Student: The target is S-(2-succino)cysteine N-acetyltransferase from Bacillus subtilis: MKPRYRLAVERDAEQLLELTLRAYEPIRKLGIRFAAAHADLDLVLKNIRENACYVMEEDGRIIATITLRMPWGKQPGPYGVPHIWWFAVDPDTGKKGIGTKLLQWLEETILRDTLKVPFVSLGTADKHPWLIEMYERKGYVRSGEQDLGKGHITVYMKKQLRHDL

The starting design is a 94-residue minibinder: GLSQRDADPLAIFDIFGRATGVLMEASFSGTAAYARRLVRRFMRTDRAYRRYKRLARREPGSFAGRLFLGTLRAFLRFLRRYLRAKERAERARQ

A model of the two together, with the target as the first chain:
């Protein structure tokens, strides 16, 4: 069974909402107010329309999603490079490594090889230190912080995708 | 497959994603002036960009035309900000 990667379309929105709400339950329990953790259908549709919302499919089912917000978009990241957002894995798969595969595909196939950008950024939360450590193991480096009034400090991280630059 | 209403946003996103890559790679290896020239060259020669530009001229009120023009305006604002910031950094190092 090989996963398939594609951009979401509007007809995916209900399935994406359900996946998102399941995946973000632990985040809600920590009191971290990521926008995706309290998403409704309108926010999912807005994301699909305005950003690059990628999905990972297996057997016709969406099992994970990850979004790129572009620096020319309506919600750019802090460093003028593509910014990862809304990264969610369906907890009901029972499989390990789904998030790693999706992130690696995005970094290598989309960002490095197709778009040819030298860096990508993301934001996570100080209240979730194992996420920070996980991203550090994947080559992300702490690059800044911001209090957005959401009950935590947002920790910004960047990764260099091209070492020949 | 995909309907045209689904395909046009994907194609337009791809055009300006690749333009962003051209800008950033050129900016990393060269001056702001060099990066501006390479982005202009991309816009002059890229087949998909030219196709959507022609569509937007013919049918500016269409879904695809409005989406392309709106995205182009957003990209150009970003490009201007990005190159101004790079020019300032270049001068500060001299």

Where do they meet?

Tutor: Binder helices 1 and 4 lie against a site made largely of loops. Binder Phe13, Phe16, Phe75 and Phe78 gather around target Trp72, while helix 1 stretches from target Val9 and Arg11 to Arg162 and Leu165. All structures and outcomes here are computed predictions, not measurements.

Student: What does Ala74Arg do in binder helix 4?

Tutor: Ala74 only grazes target Trp72. The edit is expected to make little difference, so the start remains the baseline. Arginine reaches target Lys74, but their like charges may cancel any gain from packing.

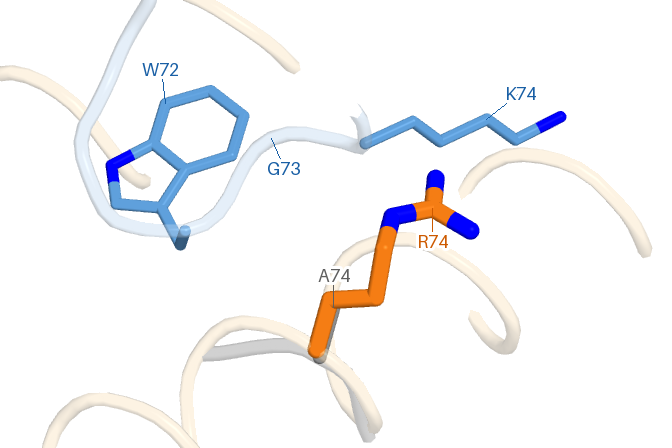
Ala74Arg, with the old side chain gray, the new one orange, and target Trp72, Gly73 and Lys74 blue. Only one of the repeated predictions is pictured each time, with dashes for its possible hydrogen bonds; only those that persist from model to model count as bonds in the text.

Student: What about Asp6Ile with Gly17Val, in helix 1?

Tutor: Asp6 touches target Val9 and forms a salt bridge with Arg11; Gly17 skims target Met70, Trp72 and Leu115. This candidate is far less likely to bind, by the model, and is dropped. No reliable arrangement emerges. Losing the bridge or crowding the helix with a branched valine could be responsible.

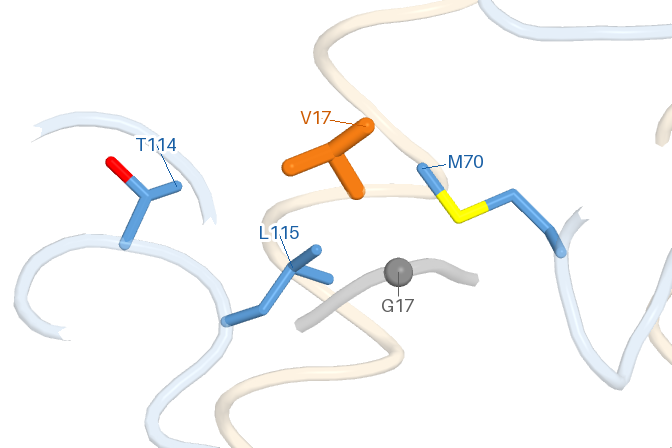
Gly17Val beside target Met70, Thr114 and Leu115.

Student: And Arg81Ala, in helix 4?

Tutor: Arg81 brushes target Pro71. Shortening it is expected to enhance affinity, and this becomes the baseline. Alanine makes no lasting target contact, though binder Thr20 now meets target Pro71. Perhaps removing a long side chain lets that loop settle closer.

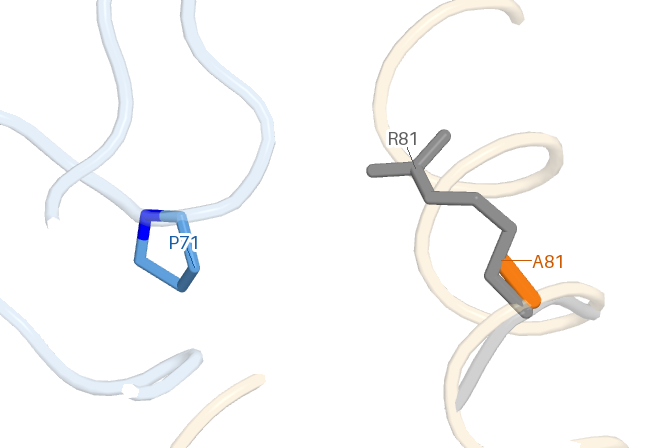
Arg81Ala with target Pro71.

Student: How does Phe13Lys with Gly21Ala fare, in helix 1?

Tutor: Phe13 rests against target Asn51, Ala52, Met70 and Trp72; Gly21 lightly touches target Leu115, Lys116 and Val117. The pair is expected to hurt badly, so the baseline stays. The binder's placement becomes uncertain. Giving up aromatic packing without compensation may matter, but the edits are not separated.

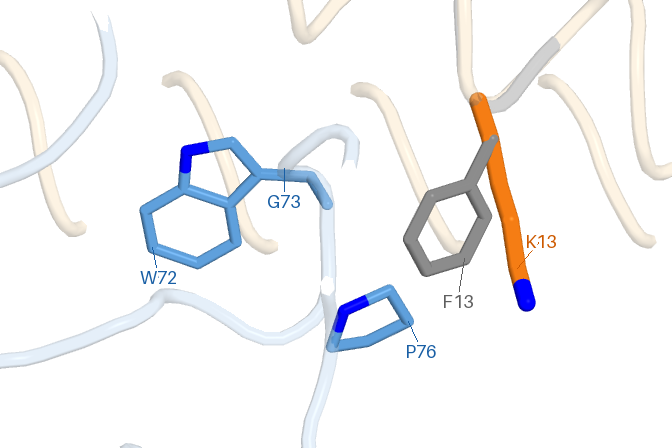
Phe13Lys with target Trp72, Gly73 and Pro76, the old binder overlaid on the new pose.

Student: What of Asp14Leu in helix 1 with Ala74Trp in helix 4?

Tutor: Asp14 has marginal contact with target Thr114, as Ala74 does with target Trp72. Together the edits are expected to reduce affinity sharply, and neither is kept. Both add hydrophobic bulk, but without a dependable complex, the contacts cannot explain the loss.

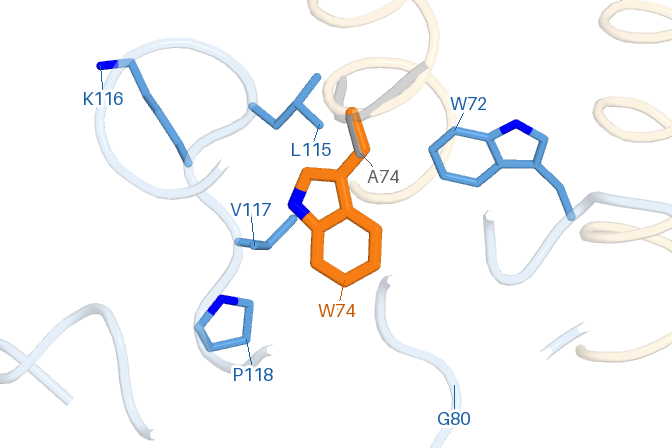
Ala74Trp with target Trp72, Gly80 and Leu115 through Pro118, the old binder overlaid on the new pose.

Student: Suppose Phe13Lys comes with Phe28Arg, farther along helix 1?

Tutor: Phe13 covers the patch around target Met70 and Trp72, and Phe28 leans on target Leu165. By the model, this candidate is much less likely to bind, and it is set aside. It finds no convincing fit, plausibly because two hydrophobic contacts give way to charged side chains.

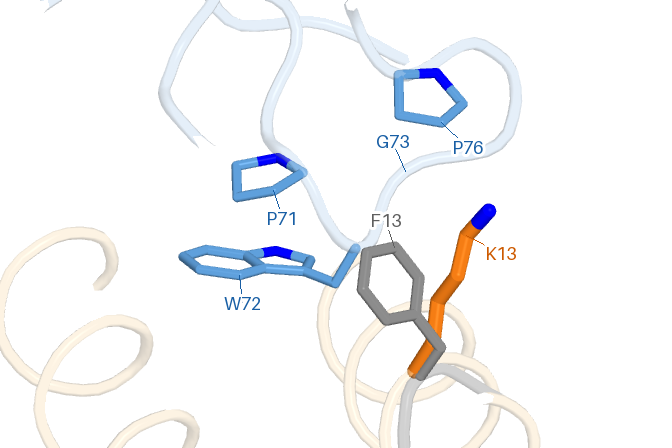
Phe13Lys with target Pro71, Trp72, Gly73 and Pro76, the old binder superimposed on the new pose.

Student: And Gly17Leu with Ala74Arg?

Tutor: Gly17 hardly reaches target Met70, Trp72 and Leu115, and Ala74 just brushes target Trp72. This pair is expected to help, and both edits join the baseline. Leu17 nestles against those same hydrophobic residues, while Arg74 meets target Lys74. Since Ala74Arg alone changes little in the starting design, leucine filling the space beside glycine is the likelier cause.

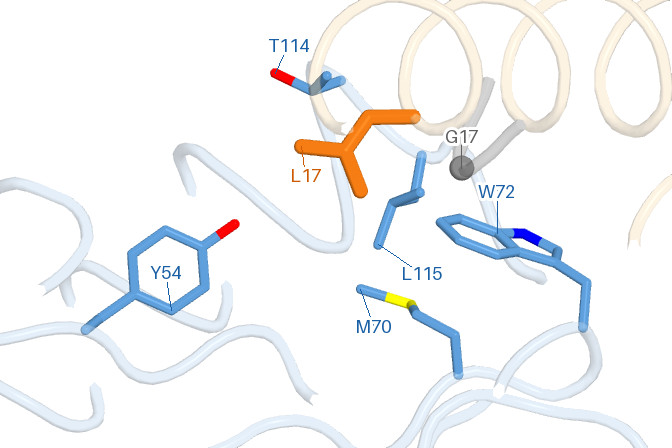
Gly17Leu among target Tyr54, Met70, Trp72, Thr114 and Leu115.

Student: What happens with Phe28Tyr?

Tutor: Phe28 now lies against target Arg162 and Leu165. The candidate is probably less likely to bind, by the model, so phenylalanine stays. Tyrosine keeps both contacts and hydrogen-bonds to the backbone of target Lys116, but binder Phe13 loses target Trp72. The added bond may not repay that lost packing.

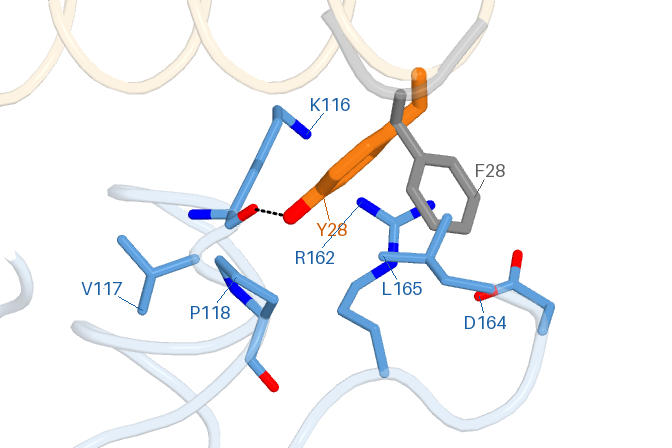
Phe28Tyr near target Lys116, Arg162, Asp164 and Leu165.

Student: How about Asp6Glu with Leu17Trp?

Tutor: Asp6 engages target Val9 and Arg11; Leu17 sits against target Met70, Trp72 and Leu115. These edits are expected to reduce affinity greatly and are discarded. Glutamate preserves the packing and salt bridge, while tryptophan leaves target Met70 and reaches Ala52, Tyr54 and Ile110. The ring may be too large despite its added contacts, though glutamate could share the blame.

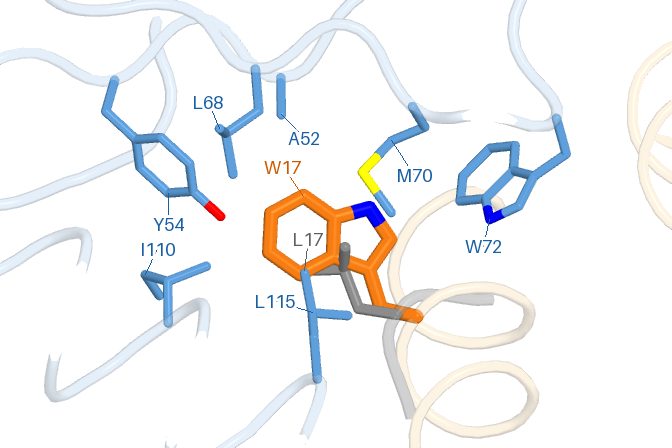
Leu17Trp among target Ala52, Tyr54, Met70, Trp72, Ile110 and Leu115.

Student: And Leu17Trp with Phe28Tyr?

Tutor: Leu17 occupies the target's Met70, Trp72 and Leu115 patch, and Phe28 touches target Arg162 and Leu165. The combination is expected to hurt severely, leaving the baseline unchanged. No trustworthy placement results. Tryptophan at binder position 17 again accompanies a large loss, which suggests crowding.

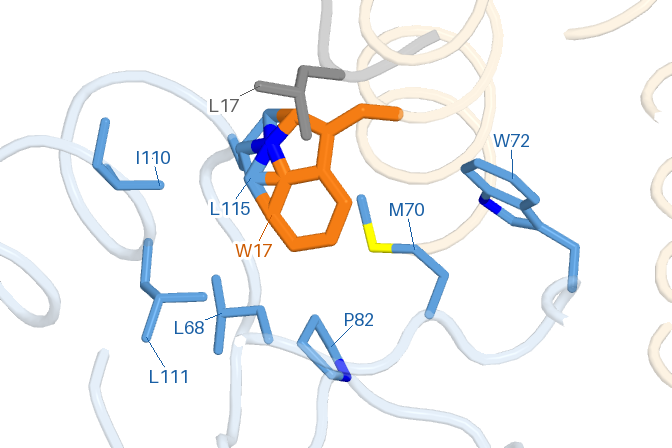
Leu17Trp with target Leu68, Met70, Trp72, Ile110 and Leu115.

Student: What does Asp6Trp with Phe28Leu do?

Tutor: Asp6 holds target Val9 and Arg11, while Phe28 contacts target Arg162 and Leu165. Binding is far less likely, by the model, and neither edit carries forward. The complex is poorly defined. Removing a salt bridge at one end of helix 1 and an aromatic ring at the other may loosen both.

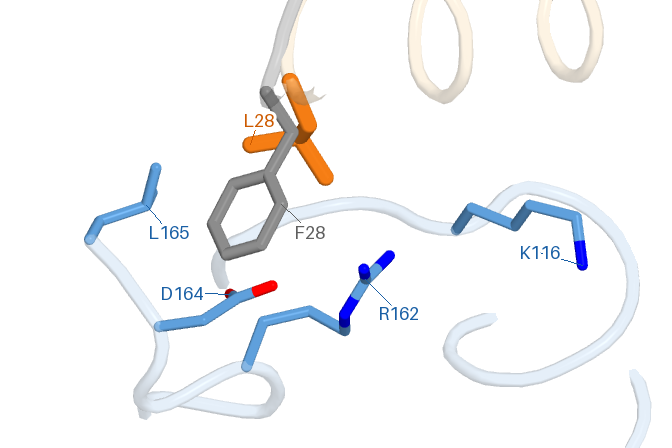
Phe28Leu near target Lys116, Arg162, Asp164 and Leu165.

Student: What about Gly21Ala alone?

Tutor: Gly21 skirts target Thr114, Leu115 and Lys116. Predicted affinity is about the same, so the baseline stands. Alanine touches target Leu115, and binder Glu25 gains a salt bridge with target Arg162. A methyl group seems to fit without adding much.

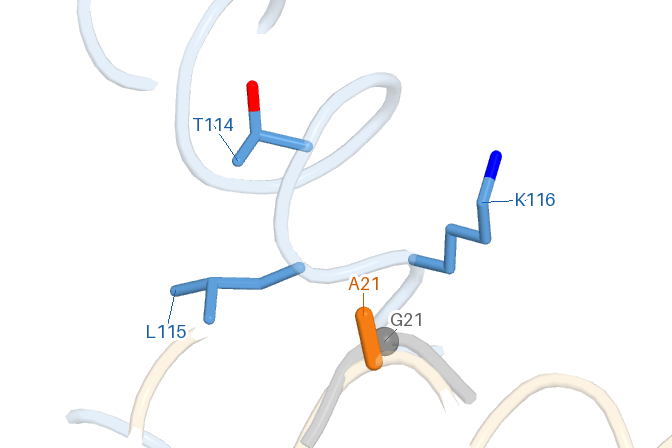
Gly21Ala beside target Thr114, Leu115 and Lys116.

Student: And Phe13Lys with Thr20Tyr, both in helix 1?

Tutor: Phe13 contacts target Ala52, Met70 and Trp72; Thr20 hydrogen-bonds to target Trp72 and touches Leu115. The pair is expected to help slightly and becomes the baseline. Lys13 meets target Leu7 and Asn51, hydrogen-bonding to the backbones of Ile48 and Asn51. Tyr20 spreads across target Met70, Pro71, Trp72, Pro82, Leu115 and Val117. Its ring may replace the packing Phe13 supplied, which would explain why lysine is tolerated here, but neither edit is isolated.

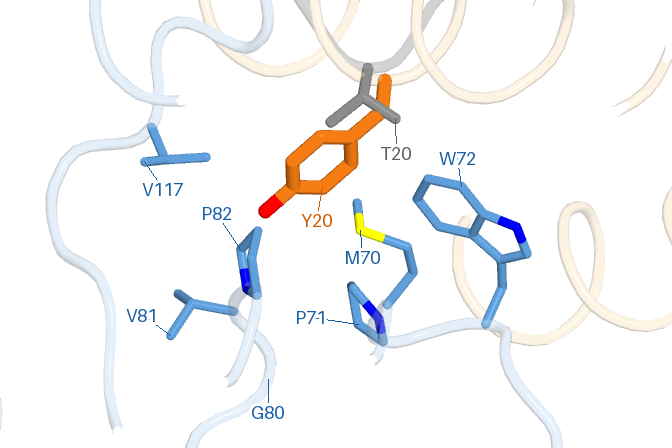
Thr20Tyr among target Met70, Pro71, Trp72, Pro82 and Val117.

Student: What of Leu38Arg in helix 2 with Leu83Phe in helix 4?

Tutor: Neither leucine has a persistent target contact. The edits are expected to neither help nor hurt, and are not kept. Their replacements also stay off the target, probably explaining the indifference despite small contact shifts elsewhere.

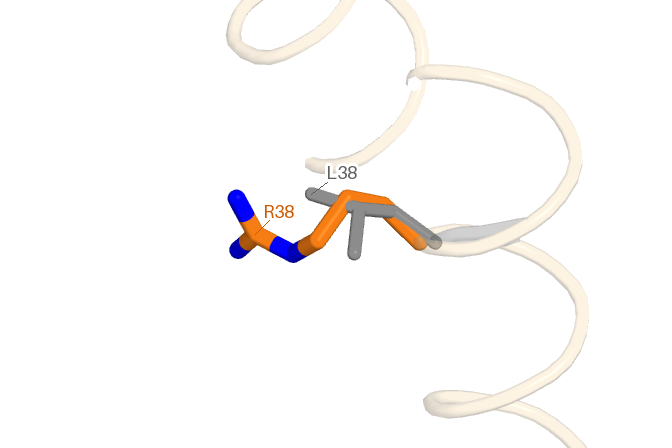
Leu38Arg, with no target residue near enough to draw.

Student: How does Gly21Ala fare with Leu67Tyr, in helix 4?

Tutor: Gly21 grazes target Thr114, Leu115 and Lys116, while Leu67 makes no consistent contact. This candidate is more likely to bind, by the model, and becomes the baseline. Ala21 touches target Leu115; Tyr67 lies against target Arg49 and hydrogen-bonds to its backbone. Because Gly21Ala alone is neutral on an earlier baseline, the tyrosine's added reach probably matters more.

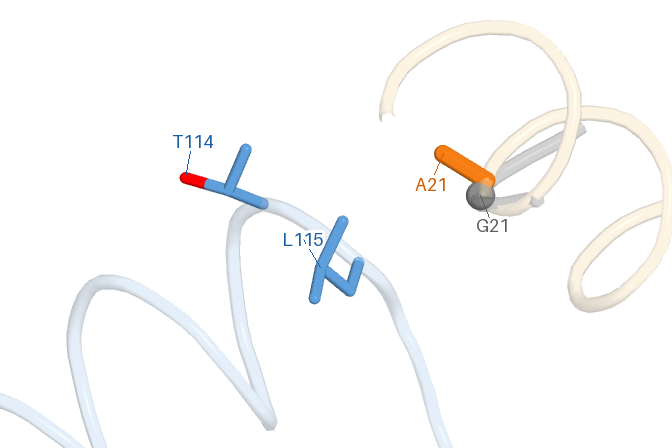
Gly21Ala next to target Thr114 and Leu115.

Student: Which design is best overall?

Tutor: That candidate, which combines Phe13Lys, Gly17Leu, Thr20Tyr, Gly21Ala, Leu67Tyr, Ala74Arg and Arg81Ala. By the model, it is far more likely to bind than the start, and its interface is confidently predicted.

Its sequence is: GLSQRDADPLAIKDIFLRAYAVLMEASFSGTAAYARRLVRRFMRTDRAYRRYKRLARREPGSFAGRYFLGTLRRFLRFLRAYLRAKERAERARQ

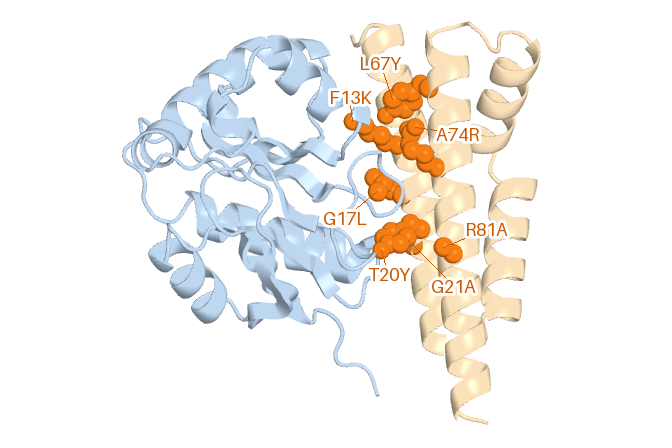
The final complex, with the target pale blue, the binder pale orange, and side chains that differ from the start as orange spheres.

Student: So what does this target want from a binder?

Tutor: The predictions favor hydrophobic cover around target Met70, Pro71, Trp72 and Leu115, supplied by aromatic binder residues at 16, 20, 75 and 78 and a medium-sized leucine at 17. Beside that core, they favor hydrogen bonds to the target backbone from Tyr67 and, when Tyr20 accompanies it, Lys13. Along helix 1, they favor keeping Asp6 by target Val9 and Glu10, Met24 against target Val117, and Glu25 and Phe28 by target Arg162. Small side chains suit binder positions 21 and 81.

They disfavor tryptophan at binder position 17, hydrophobic replacements for Asp6, and losing Phe13 without aromatic packing elsewhere, though these warnings all rest on paired edits. Replacing Phe28 also looks unfavorable, probably even with tyrosine.